Student: Which surface of the target does this nanobody cover?

Tutor: Mostly a face of β-strands and adjoining loops on a ribosomal subunit interface protein from Candidatus Magasanikbacteria. Any gain, loss or lack of change in binding is a computed judgment, and the structures are likewise computed rather than measured.

Student: Here is the target: MTINIQCSNIESSGALKQYTETKLLTLTKFFDNIQKIDADIGVRDHHHNKGKKYYAEVNVYIPGKIVRVAKDTEDLYKAIDKVKDHLKVELQKIKEKMRRQDRRTIRDQKVYKPEVE

And the starting nanobody: QVQLQESGGGLVQAGGSLRLSCTVSGRTFDVIIMGWFRQAAGKGREFVAAMDLYRGKEYHTDSVKGRFTISKDSAKNTMYLQMNSLKPEDTAVYYCAHARFPRGPYKESRYKNWGQGTQVTVSS

The predicted pose of the binder on its target:
Amino acid sequence: MTINIQCSNIESSGALKQYTETKLLTLTKFFDNIQKIDADIGVRDHHHNKGKKYYAEVNVYIPGKIVRVAKDTEDLYKAIDKVKDHLKVELQKIKEKMRRQDRRTIRDQKVYKPEVE
Amino acid sequence: QVQLQESGGGLVQAGGSLRLSCTVSGRTFDVIIMGWFRQAAGKGREFVAAMDLYRGKEYHTDSVKGRFTISKDSAKNTMYLQMNSLKPEDTAVYYCAHARFPRGPYKESRYKNWGQGTQVTVSS
């Protein structure tokens, strides 16, 4: 599992990338089979001087789905924290939905059927 | 690696229609946003339209709004640009490209991989 971090309109630093990586890695505690995580963090292209200048946007890749969350804030570290917290909630919802479907299904190898079939 | 290939370009009369295709191959896992850009002779490359393939949100530059429609066929890994009411100023090489994030879909720098381009020529 890989975590790819890009910085937009902001100087990248080892500390910032490490903070982001460490926060996003905690998501593996709440969901098995995370395939990869892509993150885009930095300063918004167009913002008011008094508006939410910073953003974080994260894509979490799981089998059959990409979970995508973005947050705009006045503090970049706050944006990262808020995105991680929202992703935790979304991943827990997905995990619980899968567990309910497993309980209803009798046949072993056909426990899950994608919606797009 | 993601590979993109455009097709469907050609010569068409003003007022006519043309449909461009962009077929994606390789690691399609990374292909979340797909966009169309165009470059007229002697000009810079400019944004035309884009689509978030999962959310369905579309983006268009003002000059093509209402005339161009973007759509997809997920089974064929293909995005389409339907171009109606074509004008001579739409003459350009059209490129497709892909990105992982929807912010700044009009910026070339947001796109990872590009197709080789297909020529569209609109005669008066």
């Amino acid at each position: 599992m890989t975590i790819n971090i890009q910085c937009s309109n902001i100087e990248s630093s080892g500390a910032l990338k490490q903070y982001t990586e460490t926060k996003l890695l905690t998501l593996t505690k709440f969901f098995d089979n995370i395939q990869k995580i892509d993150a885009d963090i930095g300063v918004r292209d167009h913002h008011h001087n008094k508006g939410k200048k910073y953003y974080a946007e994260v894509n979490v890749y799981i089998p059959g789905k990409i979970v995508r969350v973005a947050k705009d804030t006045e503090d970049l570290y706050k944006a990262i924290d808020k995105v991680k917290d929202h992703l935790k909630v979304e991943l827990q919802k997905i995990k619980e939905k899968m567990r309910r479907q497993d309980r209803r299904t009798i046949r072993d190898q056909k426990v899950y059927k994608p919606e797009v079939e | 690696q993601v590979q993109l290939q455009e097709s469907g370009g050609g010569l068409v009369q003003a007022g006519g229609s043309l449909r461009l295709s962009c077929t994606v191959s390789g690691r399609t896992f990374d292909v979340i946003i797909m966009g169309w850009f165009r470059q007229a002779a002697g000009k810079g490359r400019e944004f035309v339209a884009a689509m978030d393939l999962y959310r369905g949100k579309e983006y268009h530059t003002d000059s093509v709004k209402g005339r161009f429609t973007i759509s997809k066929d997920s089974a064929k890994n293909t995005m389409y640009l339907q171009m109606n009411s074509l004008k001579p100023e739409d003459t350009a090489v059209y490129y497709c490209a892909h990105a992982r994030f929807p912010r700044g879909p009009y910026k070339e720098s947001r796109y990872k991989n590009w197709g080789q381009g297909t020529q569209v020529t609109v005669s008066s």

Tutor: Numbering runs sequentially along each chain, without an antibody scheme. Changes are always in the binder, and the partners we name are the target's. Each mutant is compared with the parent sequence, meaning the best design so far.

Student: Binder Pro102, in CDR3, rests against target Glu57. Should Pro102Thr be avoided?

Tutor: No, it boosts predicted binding. Threonine hydrogen-bonds to Glu57 through both side chain and backbone, probably helped by the hydroxyl and amide hydrogen that proline lacks. Binder Arg103 trades its Glu57 salt bridge for a backbone hydrogen bond, and binder Ile32 reaches Arg68. This becomes the parent sequence.

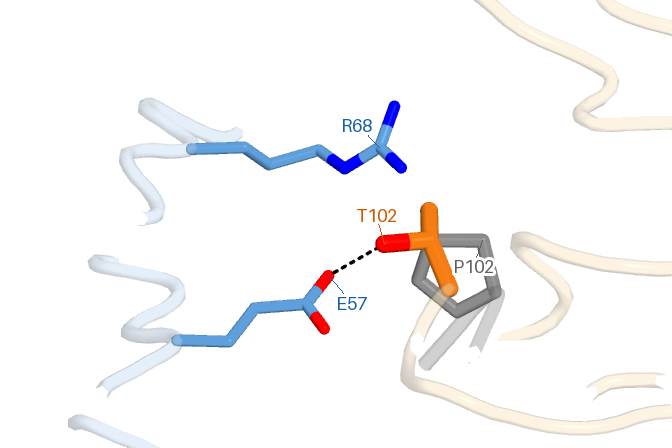
Pro102Thr with target Glu57 and Arg68; close-ups show old side chains gray, new ones orange and target residues blue. The close-ups each come from a single predicted structure, whose polar contacts are dashed; a bond that most other predictions lack is treated as absent in the text.

Student: Tyr54 in CDR2 touches Ile66. In CDR3, Phe101 lies across Gln6, Asp38, Ala39, Asp40, Glu57 and Asn59, while Arg110 bonds with Ser8, Tyr55, Asp40 and Asp45. Assess whether Tyr54Trp, Phe101Gly and Arg110Asn damage binding.

Tutor: They do; predicted binding suffers badly, and no reliable arrangement emerges. Losing a broad ring and a positive charge could both matter, but their effects can't be separated.

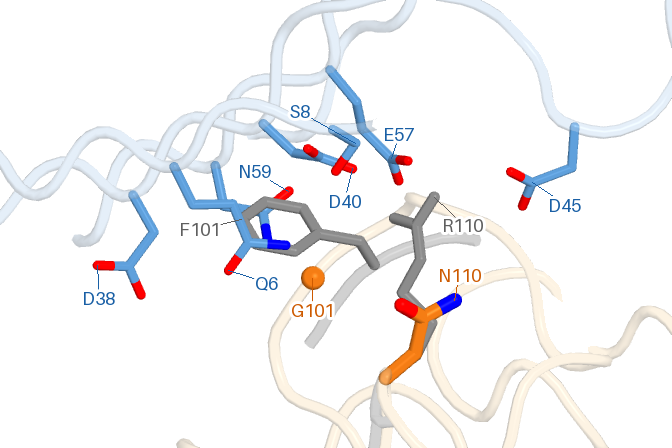
Phe101Gly and Arg110Asn laid onto the parent's pose, with target Gln6, Asp38, Asp40 and Glu57.

Student: Lys107 in CDR3 forms a salt bridge with Asp45. How would binding shift with Lys107Arg?

Tutor: It is predicted to stay about level. Arginine keeps the bridge, so either positive side chain seems adequate. The parent sequence stands.

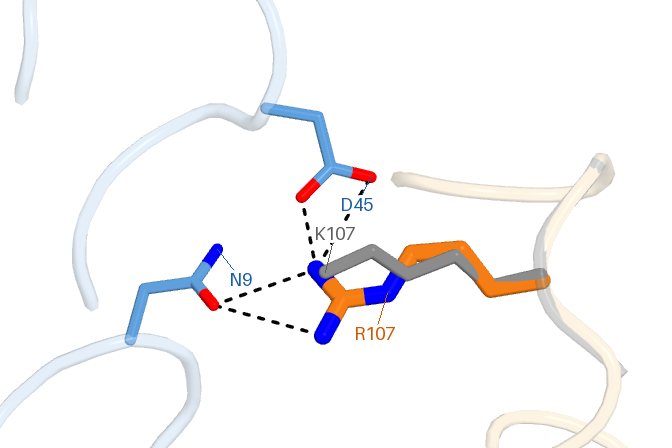
Lys107Arg with target Asn9 and Asp45.

Student: Asp52 in CDR2 pairs with Arg68, Tyr54 touches Ile66, and Phe101 covers the strands. Would you expect Asp52Gly, Tyr54Trp and Phe101Asp to help?

Tutor: No, they should hinder engagement severely, and the binder's placement becomes uncertain. Plausibly, glycine forfeits the charge pair while the new aspartate is repelled by Asp38, Asp40 and Glu57.

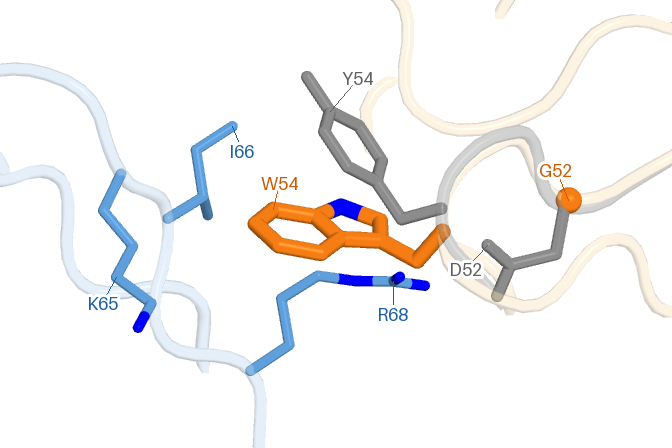
Tyr54Trp and Asp52Gly laid onto the parent's pose, with target Lys65, Ile66 and Arg68.

Student: Arg103 in CDR3 contacts Tyr55, Glu57 and Asp72; Asp52, Phe101 and Arg110 have the partners we've described. Should Asp52Asn, Phe101Trp, Arg103Lys and Arg110Tyr be avoided?

Tutor: As a set, yes; predicted binding drops steeply, with no trustworthy pose to inspect. Charges that paired with the target disappear, and tryptophan may be too bulky, but no single cause is established.

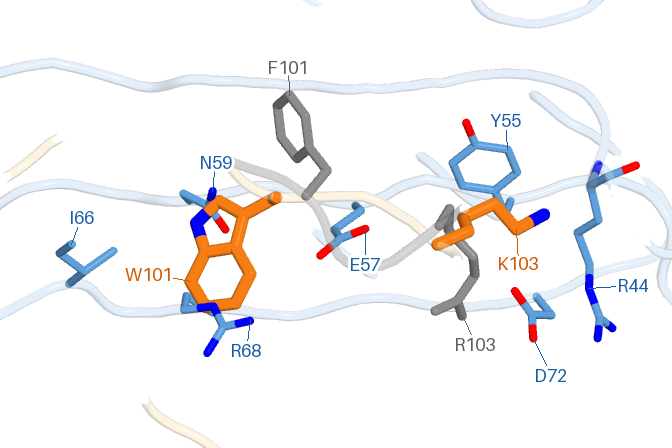
Phe101Trp and Arg103Lys laid onto the parent's pose, with target Tyr55, Glu57, Asn59 and Asp72.

Student: Ile32 in CDR1 touches Ile66 and Arg68, Arg103 pairs with Asp72, and Tyr106 in CDR3 meets Asp45 and His46. Assess whether Ile32Met, Arg103Glu and Tyr106Lys do damage.

Tutor: They do; modelled binding is far weaker. Methionine keeps only Arg68, lysine finds no lasting partner, and glutamate pairs with Arg44 but sits near the like-charged Asp45. The binder shifts and loses CDR1 contacts with Lys36 and Tyr61, which may outweigh the new bridge.

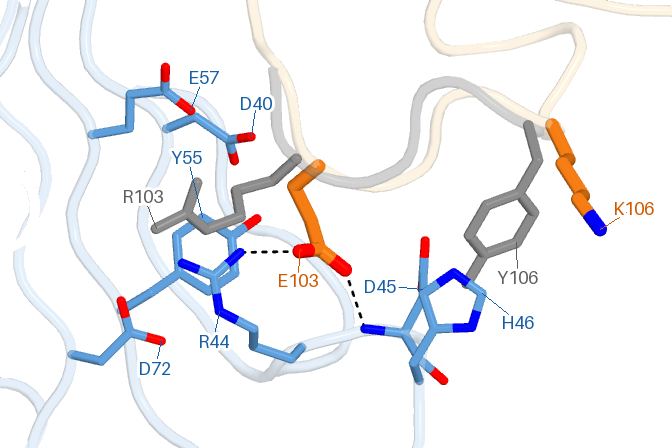
Arg103Glu and Tyr106Lys with target Arg44, Asp45, His46 and Asp72.

Student: Phe101 spans the strands from Gln6 to Asn59. How would binding shift with Phe101Thr alone?

Tutor: It is predicted to weaken greatly, leaving no dependable pose. This isolates the position: threonine is probably too small to replace that flat ring. Glycine, aspartate and tryptophan fared similarly, though alongside other changes.

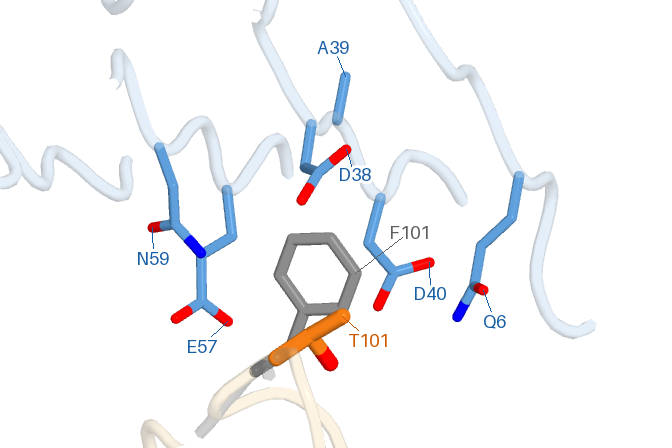
Phe101Thr laid onto the parent's pose, with target Gln6, Asp38, Ala39, Asp40, Glu57 and Asn59.

Student: Would you expect Asp52Thr to help, where aspartate pairs with Arg68?

Tutor: No, it should hinder engagement greatly. Threonine only grazes Glu117, and binder Arg55 also loses its hold on Arg68. The negative charge may be what lets those arginines sit together.

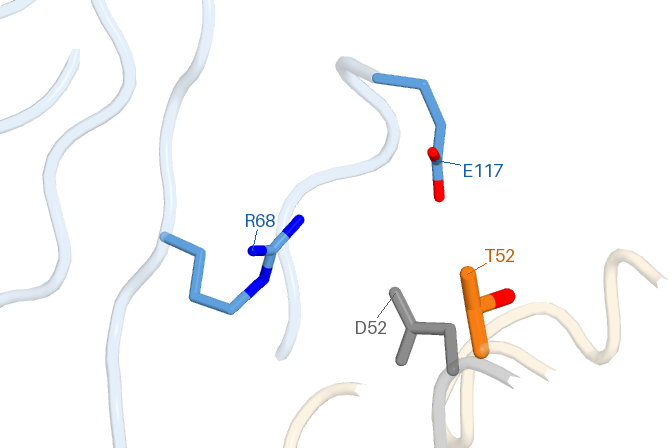
Asp52Thr with target Arg68 and Glu117.

Student: Arg103 leans on Tyr55, bonds to Glu57 through its backbone and pairs with Asp72. Should Arg103Tyr be avoided?

Tutor: Not necessarily; the prediction is neutral. Tyrosine lies against Arg44 and Tyr55, perhaps offsetting the lost bridge, while binder Phe101 loses Asn59. We keep the parent sequence.

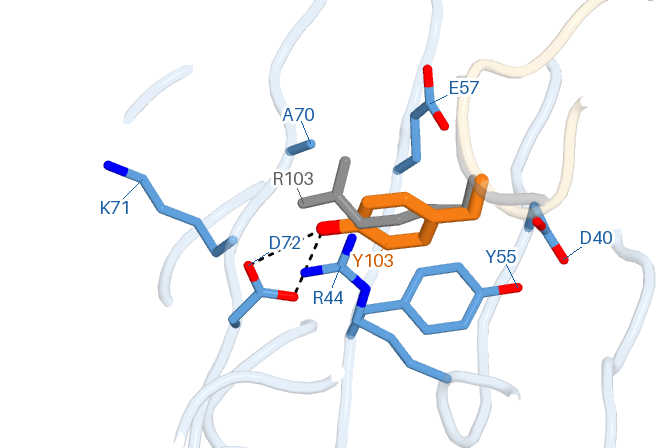
Arg103Tyr with target Arg44, Tyr55, Glu57 and Asp72.

Student: In CDR1, Asp30 pairs with Lys36 near Asp38, and Ile33 brushes Arg68. Arg103 still pairs with Asp72. Assess whether Asp30Gly, Ile33Thr and Arg103His damage binding.

Tutor: They do; predicted binding suffers. Histidine touches Arg44 and hydrogen-bonds to Tyr55 and the Asp45 backbone, but glycine only skims Tyr61 and Ile66, and threonine has no stable partner. Salt bridges to Lys36, Asp72 and Arg68 all vanish, a possible explanation.

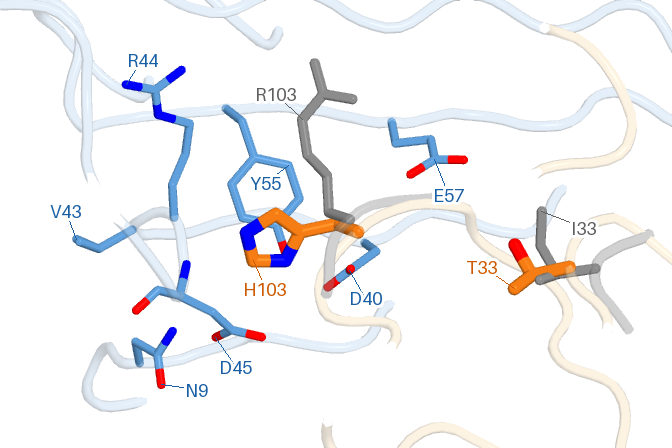
Arg103His and Ile33Thr with target Arg44, Asp45 and Tyr55.

Student: Next to Arg103 and its Tyr55 and Asp72 contacts, Gly104 hardly reaches Asp45. Arg110 bridges to Asp40 and Asp45. How would binding shift with Arg103Tyr, Gly104Leu and Arg110Lys?

Tutor: It is predicted to strengthen. Tyrosine fits against Arg44, Tyr55, Glu57 and Ala70 and hydrogen-bonds to Asp72. Leucine adds packing on Arg44 and Tyr55, while lysine keeps Ser8, Tyr55 and Asp40. Binder Asp30 loses its Lys36 bridge. Tyrosine alone was neutral, so the gain seems to need its companions, perhaps through fuller packing. All three enter the parent sequence.

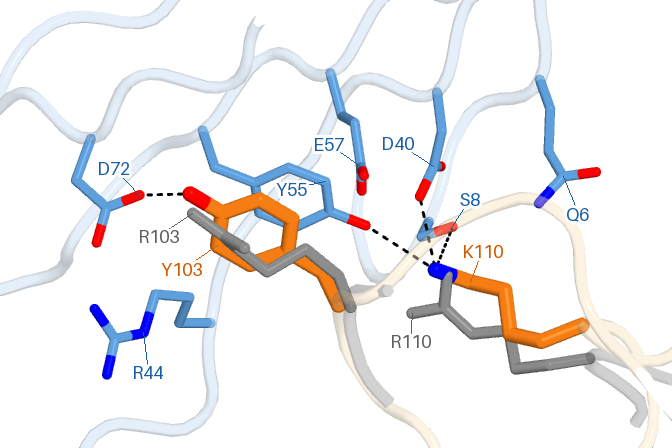
Arg103Tyr and Arg110Lys with target Ser8, Asp40, Arg44, Tyr55 and Asp72.

Student: Phe29 in CDR1 rests on Tyr61 and Ile66, and Tyr103 and Lys110 sit as just described. Would you expect Phe29Arg, Tyr103Arg and Lys110Arg to help?

Tutor: No, they should hinder engagement. Arg29 touches Tyr61 and hydrogen-bonds to Gln35 and the Ile62 backbone, and Arg110 holds Ser8 and Asp40. Arg103 regains the Asp72 bridge but packs less widely than tyrosine, which might account for the decline.

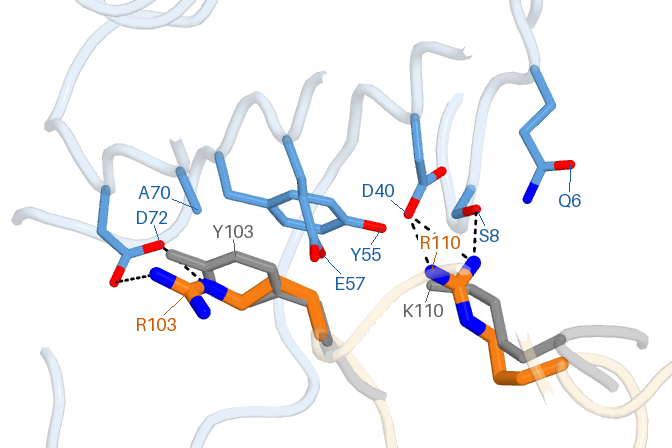
Tyr103Arg and Lys110Arg with target Ser8, Asp40, Tyr55 and Asp72.

Student: Asp30 now bonds to Tyr61, Ile32 touches Arg68, and Tyr106 touches Asp45. Arg100 in CDR3 pairs with Asp38 and bonds through its backbone to Asn59 and Arg68. Should Asp30Pro, Ile32Leu, Arg100Lys and Tyr106Phe be avoided?

Tutor: Together, yes; computed binding drops sharply. Lysine keeps Asp38 and Asn59, and phenylalanine keeps Asp45. But proline loses Tyr61, leucine scarcely reaches Arg68, and binder Leu104 leaves Tyr55. A loosened CDR1 is one possible cause.

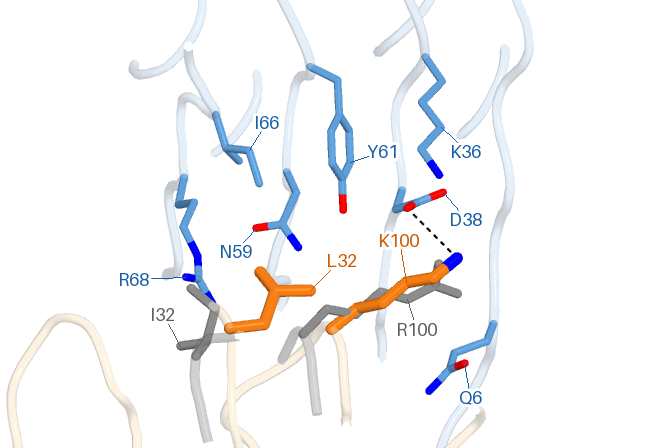
Arg100Lys and Ile32Leu with target Lys36, Asp38, Asn59 and Arg68.

Student: Ile32 rests against Arg68. Assess whether Ile32Gln alone damages binding.

Tutor: It does; predicted binding suffers heavily. Glutamine makes no lasting contact, the binder moves, and its Phe29 and Asp30 stop packing on Tyr61. Isoleucine's branched, nonpolar shape may help position CDR1, since methionine and leucine also appeared in much weaker mutants.

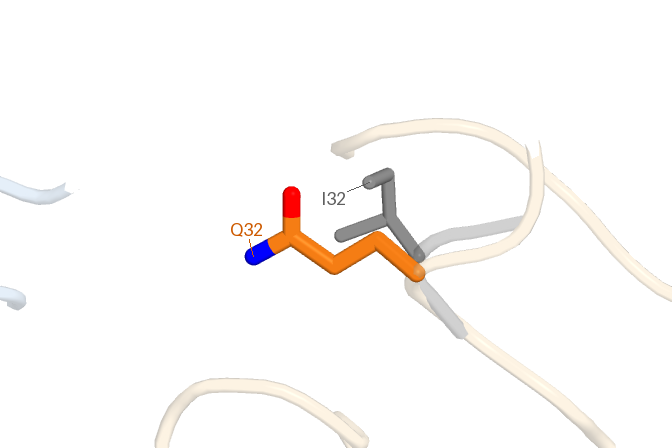
Ile32Gln, with the old binder laid onto the new pose and no target residue near enough to draw.

Student: Lys112 in CDR3 sits near the like-charged Lys36. How would binding shift with Lys112Val?

Tutor: It would probably not shift, going by the prediction. Valine makes no persistent contact, so the repulsion it removes was presumably minor. Lysine stays.

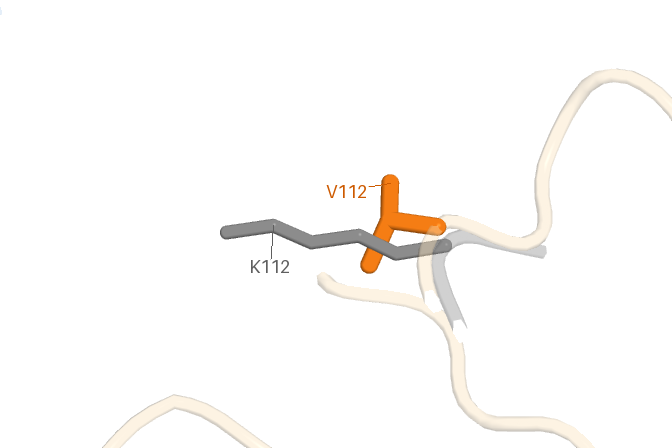
Lys112Val, with no target residue near enough to draw.

Student: Phe29 rests on Tyr61 and Ile66, and Tyr106 on Asp45. Met34 in CDR1 and Glu58 in CDR2 have no regular target partners. Would you expect Phe29Arg, Met34Val, Glu58Thr and Tyr106Gly to help?

Tutor: Yes, they should help, and they are carried forward. Arginine keeps Tyr61 and hydrogen-bonds to Gln35 and the backbones of Ile62 and Lys65; the other new residues make no steady contact. Binder Asp30 and Asp52 regain their bridges to Lys36 and Arg68, though Asp30 leaves Tyr61 and Ile32 leaves Arg68. Arginine's bonds may contribute, but it also appeared in a weaker mutant, so it can't take sole credit.

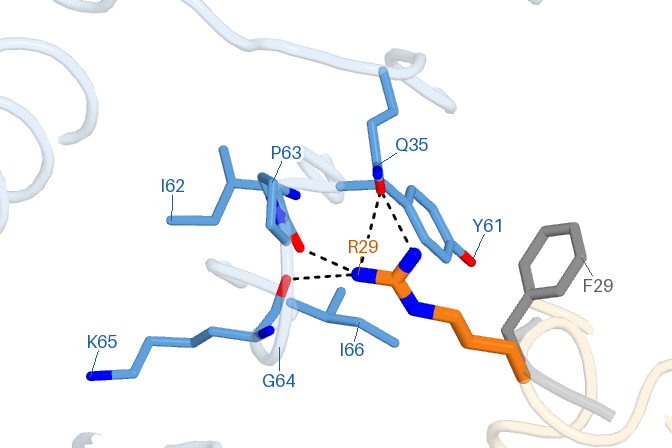
Phe29Arg, with the old binder laid onto the new pose, near target Gln35, Tyr61, Ile62 and Lys65.

Student: Which design comes out best overall?

Tutor: That last mutant, with a confidently modelled interface and far better predicted binding than the start. It carries Phe29Arg, Met34Val, Glu58Thr, Pro102Thr, Arg103Tyr, Gly104Leu, Tyr106Gly and Arg110Lys: QVQLQESGGGLVQAGGSLRLSCTVSGRTRDVIIVGWFRQAAGKGREFVAAMDLYRGKTYHTDSVKGRFTISKDSAKNTMYLQMNSLKPEDTAVYYCAHARFTYLPGKESKYKNWGQGTQVTVSS

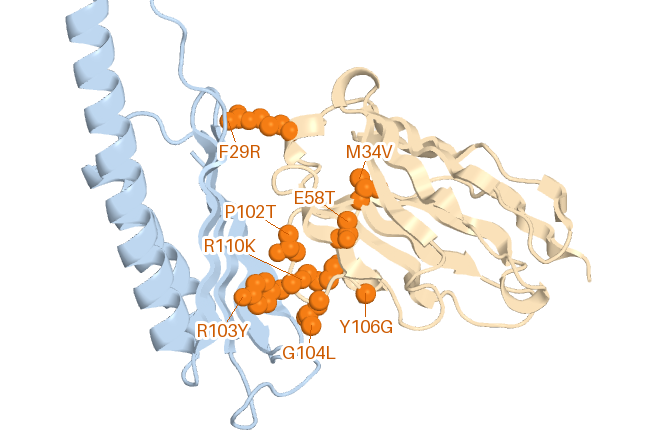
The final complex, with the target pale blue, the binder pale orange and side chains that differ from the start as orange spheres.

Student: So what does this target want from a binder?

Tutor: The predictions favor a CDR3 that covers the strands, with phenylalanine at 101 and threonine at 102 bonding to target Glu57. Positive side chains at binder positions 100 and 110 meet target Asp38 and Asp40. Tyr103 and Leu104, adopted together with Lys110, pack around target Arg44 and Tyr55.

Elsewhere they favor aspartate at binder position 52, facing target Arg68, and isoleucine at 32, although its final contacts don't explain its importance. Arginine at 29 suits the backbone near target Tyr61, at least in combination, and positions 107 and 112 tolerate the changes tried. Above all, the predictions argue against shrinking Phe101, removing Asp52's charge or making Ile32 polar.